# Designing an antibody against a Lactococcus FeS cluster biogenesis protein

The target is an FeS cluster biogenesis domain-containing protein from Lactococcus, possibly a single domain of it. The site centers on a strand near its C-terminus, with a short helix and several loops alongside.

Target sequence: MKITFDDKILAKVADFSDADLVLDFDNTIGENGRPVEGCSIGTNYRLIAINKGTVPESFDTVIDSNFAPLHFKKYGQMFLTKDMTLSEDSVRRVQLKESGEVIDSNVQILDYRQV

Starting antibody Fv: VH: QVQLVQSGAEVKKPGSSVKVSCKASGGTLSDKVISWVRQAPGQGLEWMGWILIEFNVINYAQKFQGRVIITADESSNTAYMELNSLKSEDTAVYYCAKLVDNFRYYDDDDDDDVDSIWGQGTMVTVSS VL: DIVLTQTPLSLPVSLGDQASISCRSSQSLLRSNGKNYLHWYLQKPGQSPKLLIYKASNRYSGVPDRFSGSGSGTDFTLKISRVEAEDLGVYFCSQNYHKQTYTFGAGTKLELK

A model of the two together, with the target as the first chain:
């Protein structure tokens, strides 16, 4: 399983070359990445930068990418075994797709690097 | 929605340590960045550090580096701040708080993302 | 560290007055996204601080429209158009320009003449 960043996403994350990257799945999203009925607008996948060497042990899986390895919880890997794309849409939102199907339409990019 | 409830007031001797607890109700703490902020009597606010519980990522203010230990227990939905080698100038009210975030690398105009939650404060008095 | 200097430190008023509180930063709080990472809090006696204004000019939920924030870069102002008794207390500016590293101004006490 691999995530390919398009050129716009590569430009967005270029500043994170000194970081470890985490792709985090928020557990308020329903099974298979769909919102649970009756919940508020759920949390999404987050692309998170943290200091090198500080990735918690719970992020025990690595997903390859064309920028840097993405640390991930194997437990939260619920619906995908295939290659994915992270891309910017026409309104500058970050989308996670598989085979053209949008899995997450608003991936947040967070910077938790220690000062 | 989420509320932060802190442990009660404490009186400590110089050279000892204090550990203040901060328990969340009405929501989970694990996905939030929780800061500790103190206020000496009649004085201003002083940020001490934060923890993001889910990642166990901790950032300490330089002034407190080496004396403060911030921890959390996800199972009890509780954050902790321990201050060691107490001095009389550490007499203060200690707050846990979720402050205005600046973690989004590409910030937007969505005001619904802003959240400000403060505990009731814990008075720590250091006297001989 | 980014230093915030508030003026005045004490502001005596009569109810119904307009009040203006200044916060000056030792360096620009304006990021490339056009946002200023400067916030205003009110702390009433015996209470925790309450957020009033975030990112220089945005009123937090439930804050009356008599409160307004302005300024950019290094110079910021909080205004109260008509002071009410519930507005008395200490006002702090705060900044987090560098990723969740915070400093606070020393405070401005709004008090009756």

All structures and binding effects here come from computation, and none was measured. Heavy-chain residues carry the prefix H: and light-chain residues L:, numbered sequentially along each chain; residues without a prefix are the target's. Each mutant is made from and compared with the parent, the best design so far.

## The heavy-chain loops and the target strand

Is the antibody predicted to bind worse after H:Phe103 to Tyr and H:Ser116 to Asp? Yes, it is, and the parent stays. In CDR-H3, H:Phe103 pairs its backbone with Asp111 and rests against Tyr112, while H:Ser116 has no stable contact. The mutant cannot be placed reliably on the target, so contacts offer no explanation.

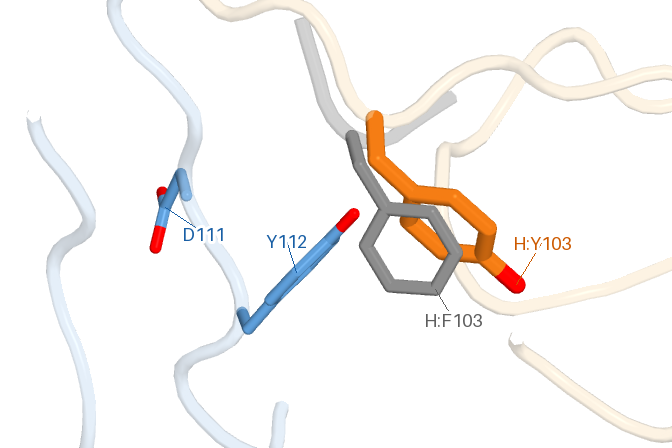
H:Phe103 to Tyr near Asp111 and Tyr112, with the old side chain gray, the new one orange and target residues blue, as in all close-ups. Here and below, any dashes link polar atoms that lie close in one sampled model; the text goes by what most predictions agree on, which may be fewer bonds.

If we introduce H:Tyr106 to Asn and L:Lys99 to Pro, should we expect improvement? Yes, a large one, and this mutant becomes the parent. The tyrosine lay against Lys12 and Ile109 and hydrogen-bonded to the Lys12 backbone. Asparagine instead bonds to the backbones of Val107 and Ile109 and touches Gln108; a short amide plausibly suits an exposed strand edge. In CDR-L3, proline gives up the lysine's salt bridge with Asp111. Elsewhere, H:Asp107 gains a salt bridge with Lys12, and H:Glu54 loses one with Lys73. Neither replacement can be credited alone.

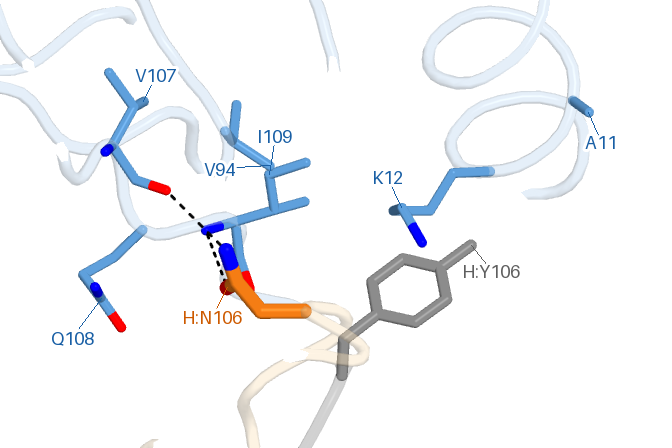
H:Tyr106 to Asn, with Lys12, Val107, Gln108 and Ile109.

Is H:Ile58 to Lys expected to increase affinity? No, little change is expected, so the parent stays. This CDR-H2 residue bonds to Gln114 through its backbone, which either side chain allows.

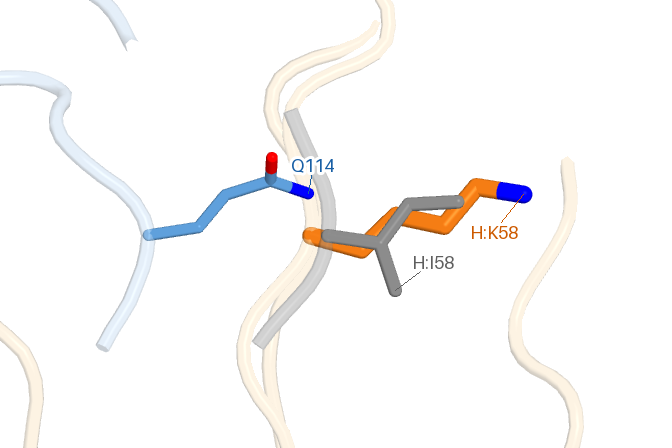
H:Ile58 to Lys beside Gln114.

Does H:Tyr105 to Phe strengthen predicted binding? No, it stays about the same, and the tyrosine is kept. Both rings sit against Phe16, Ile109 and Asp111, and the backbone pairing with Ile109 persists. The hydroxyl appears dispensable in this parent.

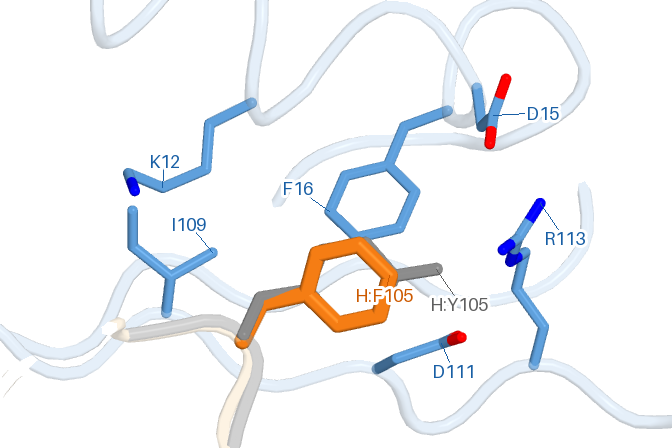
H:Tyr105 to Phe among Phe16, Ile109 and Asp111.

## The acidic stretch of CDR-H3 and nearby loop positions

Is predicted binding worse after H:Asp108 to Glu and H:Asp110 to Ser? Yes, much worse, and both are dropped. Position 108 only grazes Arg92 before and after, while serine loses the hydrogen bond from H:Asp110 to Asn106. Two neighbors also release Arg92: H:Asp107 loses a backbone hydrogen bond and H:Asp109 a salt bridge. Preserving charge at 108 may not preserve the loop's fit.

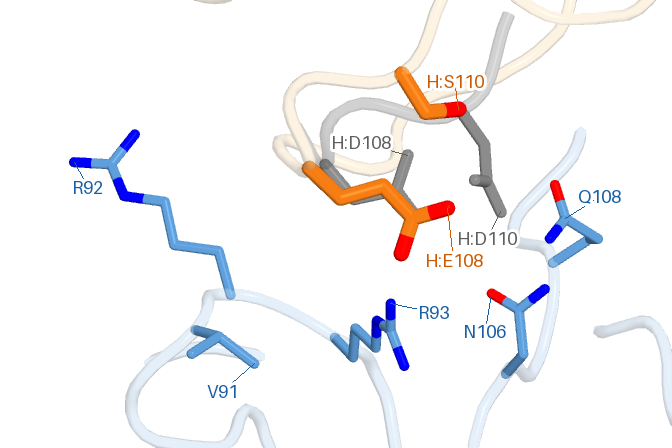
H:Asp108 to Glu and H:Asp110 to Ser, near Arg92, Arg93 and Asn106.

Should we expect improvement from H:Phe103 to Leu and H:Asp107 to Pro? No, expect a steep decline; the parent stays. Leucine retains the contacts with Asp111 and Tyr112. Proline loses the salt bridge with Lys12 and the backbone bond to Arg92, and H:Asp109 again loses its salt bridge. Proline's rigid backbone may distort the loop, though leucine could contribute too.

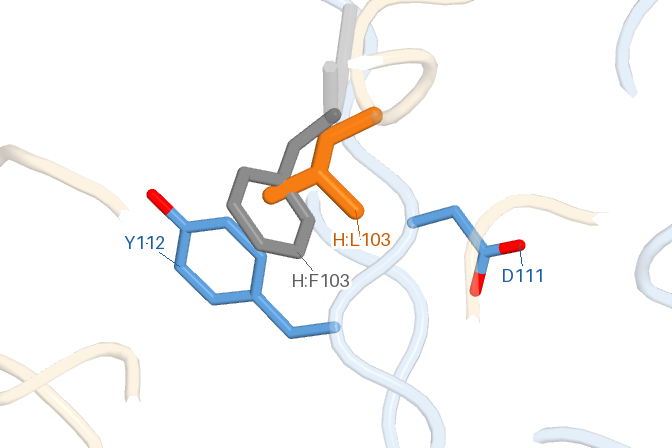
H:Phe103 to Leu beside Asp111 and Tyr112.

Are H:Asn56 to Arg and H:Phe103 to Trp expected to raise affinity? No, a large decrease is expected, and neither is kept. In CDR-H2, arginine loses only a faint contact with Gln114, and tryptophan keeps the phenylalanine's partners. The contacts do not explain this decline.

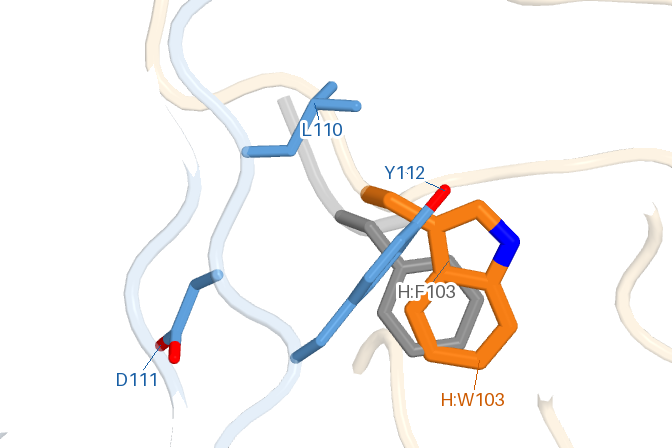
H:Phe103 to Trp, with Leu110, Asp111 and Tyr112.

Do H:Asp107 to Pro and H:Asp110 to Lys strengthen binding in the model? No, it becomes much weaker, so the parent stays. Proline rests against Lys12 without a salt bridge, and lysine loses the bond to Asn106. The links from H:Asp107 and H:Asp109 to Arg92 vanish, as does the hydrogen bond from H:Arg104 to Gln108. A positive charge may also sit poorly near the target's arginines.

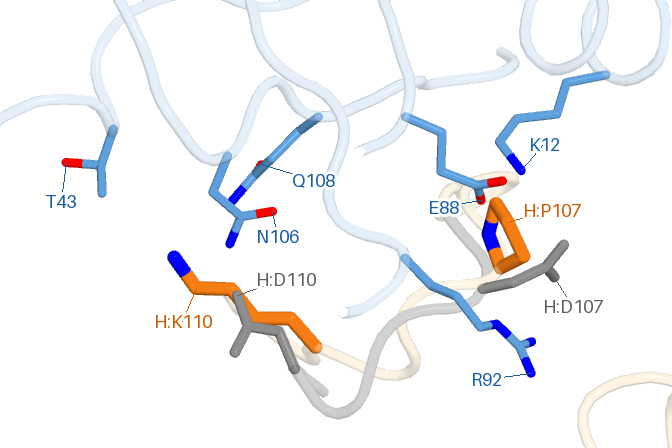
H:Asp107 to Pro and H:Asp110 to Lys, near Lys12, Arg92 and Asn106.

## The flanks of CDR-H3 and the surrounding heavy-chain surface

Is the antibody predicted to bind worse after H:Asn102 to Ser, H:Val114 to Asp and H:Ser116 to Glu? No, it is predicted to bind better, and this becomes the parent. None of these positions holds a stable target contact before or after. However, H:Arg104 now leans on Gln108, H:Tyr105 bonds to Asp111, and H:Asn59 bonds to the Arg113 backbone. The three may act indirectly through loop shape.

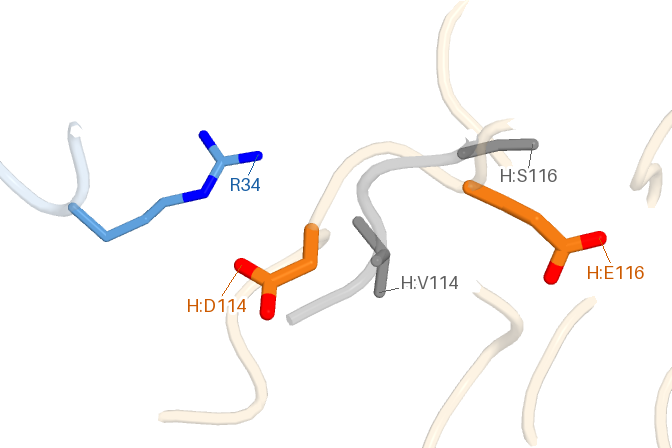
H:Val114 to Asp and H:Ser116 to Glu, shown with Arg34.

If we introduce H:Glu54 to Gln, H:Asp107 to His and H:Asp110 to Trp, should the design improve? No, expect no meaningful change; the parent stays. Its salt bridges from these positions, to Arg46, Lys12 and Arg93 respectively, all disappear. So do the like-charge approaches of H:Glu54 to Asp24 and H:Asp107 to Glu88, which may compensate. Histidine still touches Lys12, while tryptophan finds no stable partner. The earlier declines therefore probably reflect more than lost charge at 107 or 110.

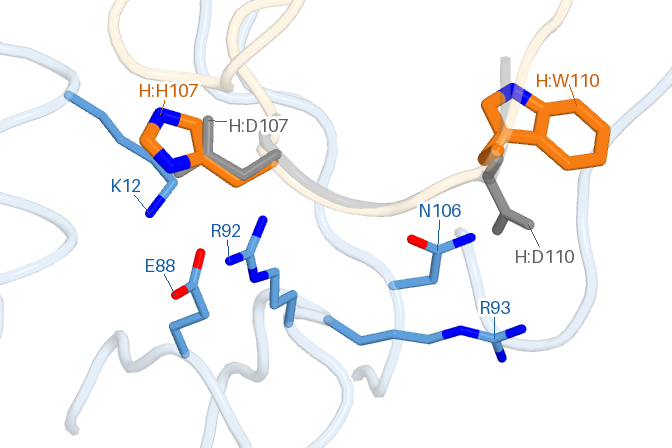
H:Asp107 to His and H:Asp110 to Trp, with Lys12, Glu88 and Arg93.

Is H:Thr28 to Val expected to increase affinity? No, essentially no change is expected, and threonine stays. This CDR-H1 residue merely brushes Asn32, so valine loses little by making no lasting contact.

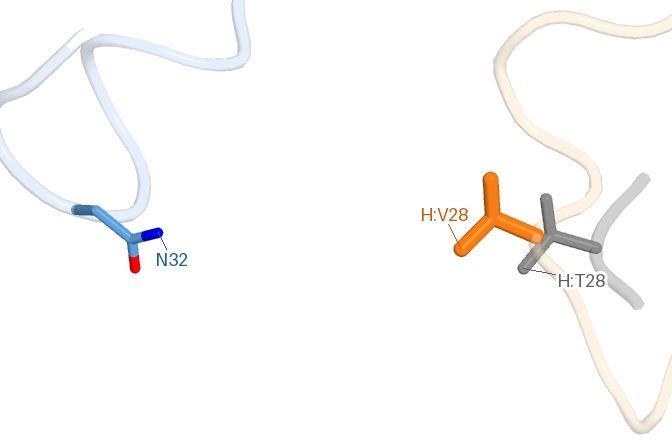
H:Thr28 to Val near Asn32.

Does H:Leu52 to Gly strengthen predicted binding? Yes, it does, and this mutant becomes the parent. The CDR-H2 leucine lay against Tyr112, whereas glycine just grazes Glu31, and the antibody shifts. H:Val33 and H:Trp50 settle against Glu31, and H:Phe55 moves from Ile48 to Gly30. H:Glu54 leaves both Arg46 and the like-charged Asp24. Removing the side chain probably makes room for the target's Glu31 loop.

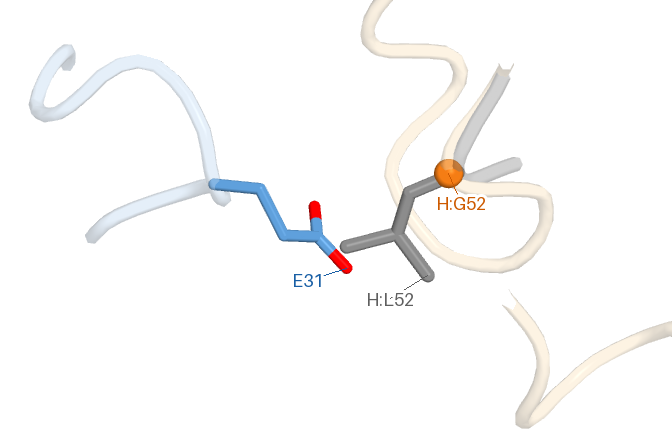
H:Leu52 to Gly near Glu31, with the old binder laid onto the new pose.

## CDR-L1 and the target helix

Is predicted binding worse after L:Asn33 to Phe? No, it is about the same, and the parent stays. The ring turns a faint contact with Lys12 into a firmer one, and L:Ser32 gains a bond to the Ala11 backbone. But H:Tyr105 loses contact with Lys12, and L:Arg31 loses its salt bridge with Asp15. Gains and losses seem to cancel.

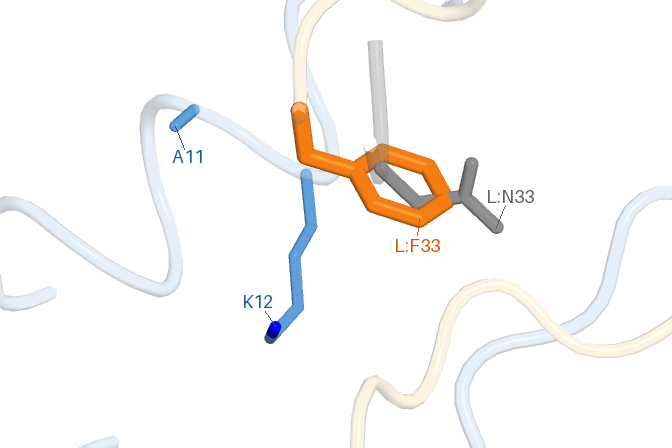
L:Asn33 to Phe beside Ala11 and Lys12.

Should we expect improvement from L:Arg31 to Tyr? No, expect a large decline, so arginine stays. Despite lying near Arg113, it forms salt bridges with both Asp15 and Asp111; neutral tyrosine offers only a hydrogen bond to Asp15. The antibody shifts, losing the contacts with Gly30 and Glu31 gained after H:Leu52 to Gly. The arginine appears to anchor that pose.

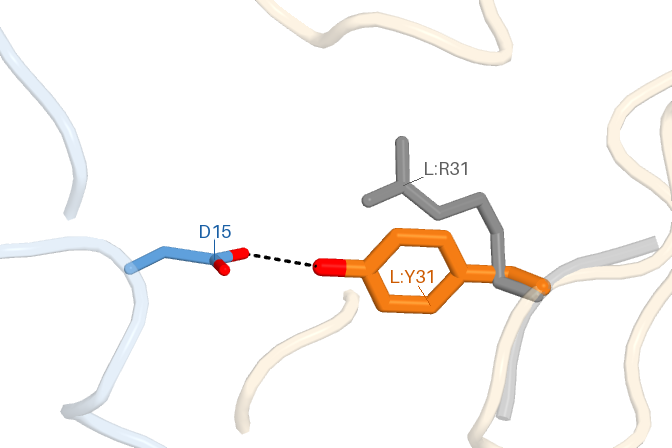
L:Arg31 to Tyr near Asp15, with the old binder laid onto the new pose.

## What this target wants

The best design carries H:Leu52 to Gly, H:Asn102 to Ser, H:Tyr106 to Asn, H:Val114 to Asp, H:Ser116 to Glu and L:Lys99 to Pro. It is predicted to bind far better than the starting antibody, with a confidently modelled interface.

Its sequence: VH: QVQLVQSGAEVKKPGSSVKVSCKASGGTLSDKVISWVRQAPGQGLEWMGWIGIEFNVINYAQKFQGRVIITADESSNTAYMELNSLKSEDTAVYYCAKLVDSFRYNDDDDDDDDDEIWGQGTMVTVSS VL: DIVLTQTPLSLPVSLGDQASISCRSSQSLLRSNGKNYLHWYLQKPGQSPKLLIYKASNRYSGVPDRFSGSGSGTDFTLKISRVEAEDLGVYFCSQNYHPQTYTFGAGTKLELK

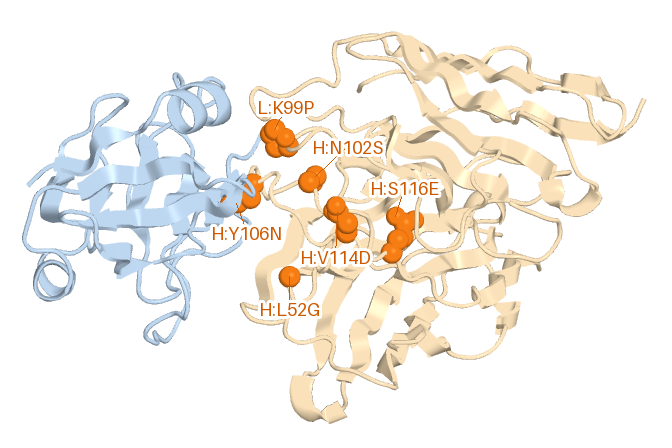
The whole final complex, with the target pale blue, the binder pale orange and side chains that differ from the start as orange spheres.

The predictions favor a CDR-H3 that runs along the target strand. H:Phe103 and an aromatic ring at H:105 pair their backbones with Asp111 and Ile109, H:Arg104 bonds to Gln108, and the short amide of H:Asn106 meets the strand edge. The acidic stretch that follows faces Arg92 and Arg93, although the charges at H:107 and H:110 appear replaceable.

On one side, the predictions favor glycine at H:52, with the nonpolar H:Val33, H:Trp50 and H:Phe55 against the Glu31 loop. On the other, they favor the positive L:Arg31 between Asp15 and Asp111, with L:Ser32 bonding to Asp15 and L:Pro99 against the target's tail.

They argue against tyrosine at L:31 and against disturbing the acidic stretch's hold on Arg92. Proline at H:107 and replacements of H:Phe103 also warrant caution: every mutant carrying one is predicted to bind worse, though none tests it alone.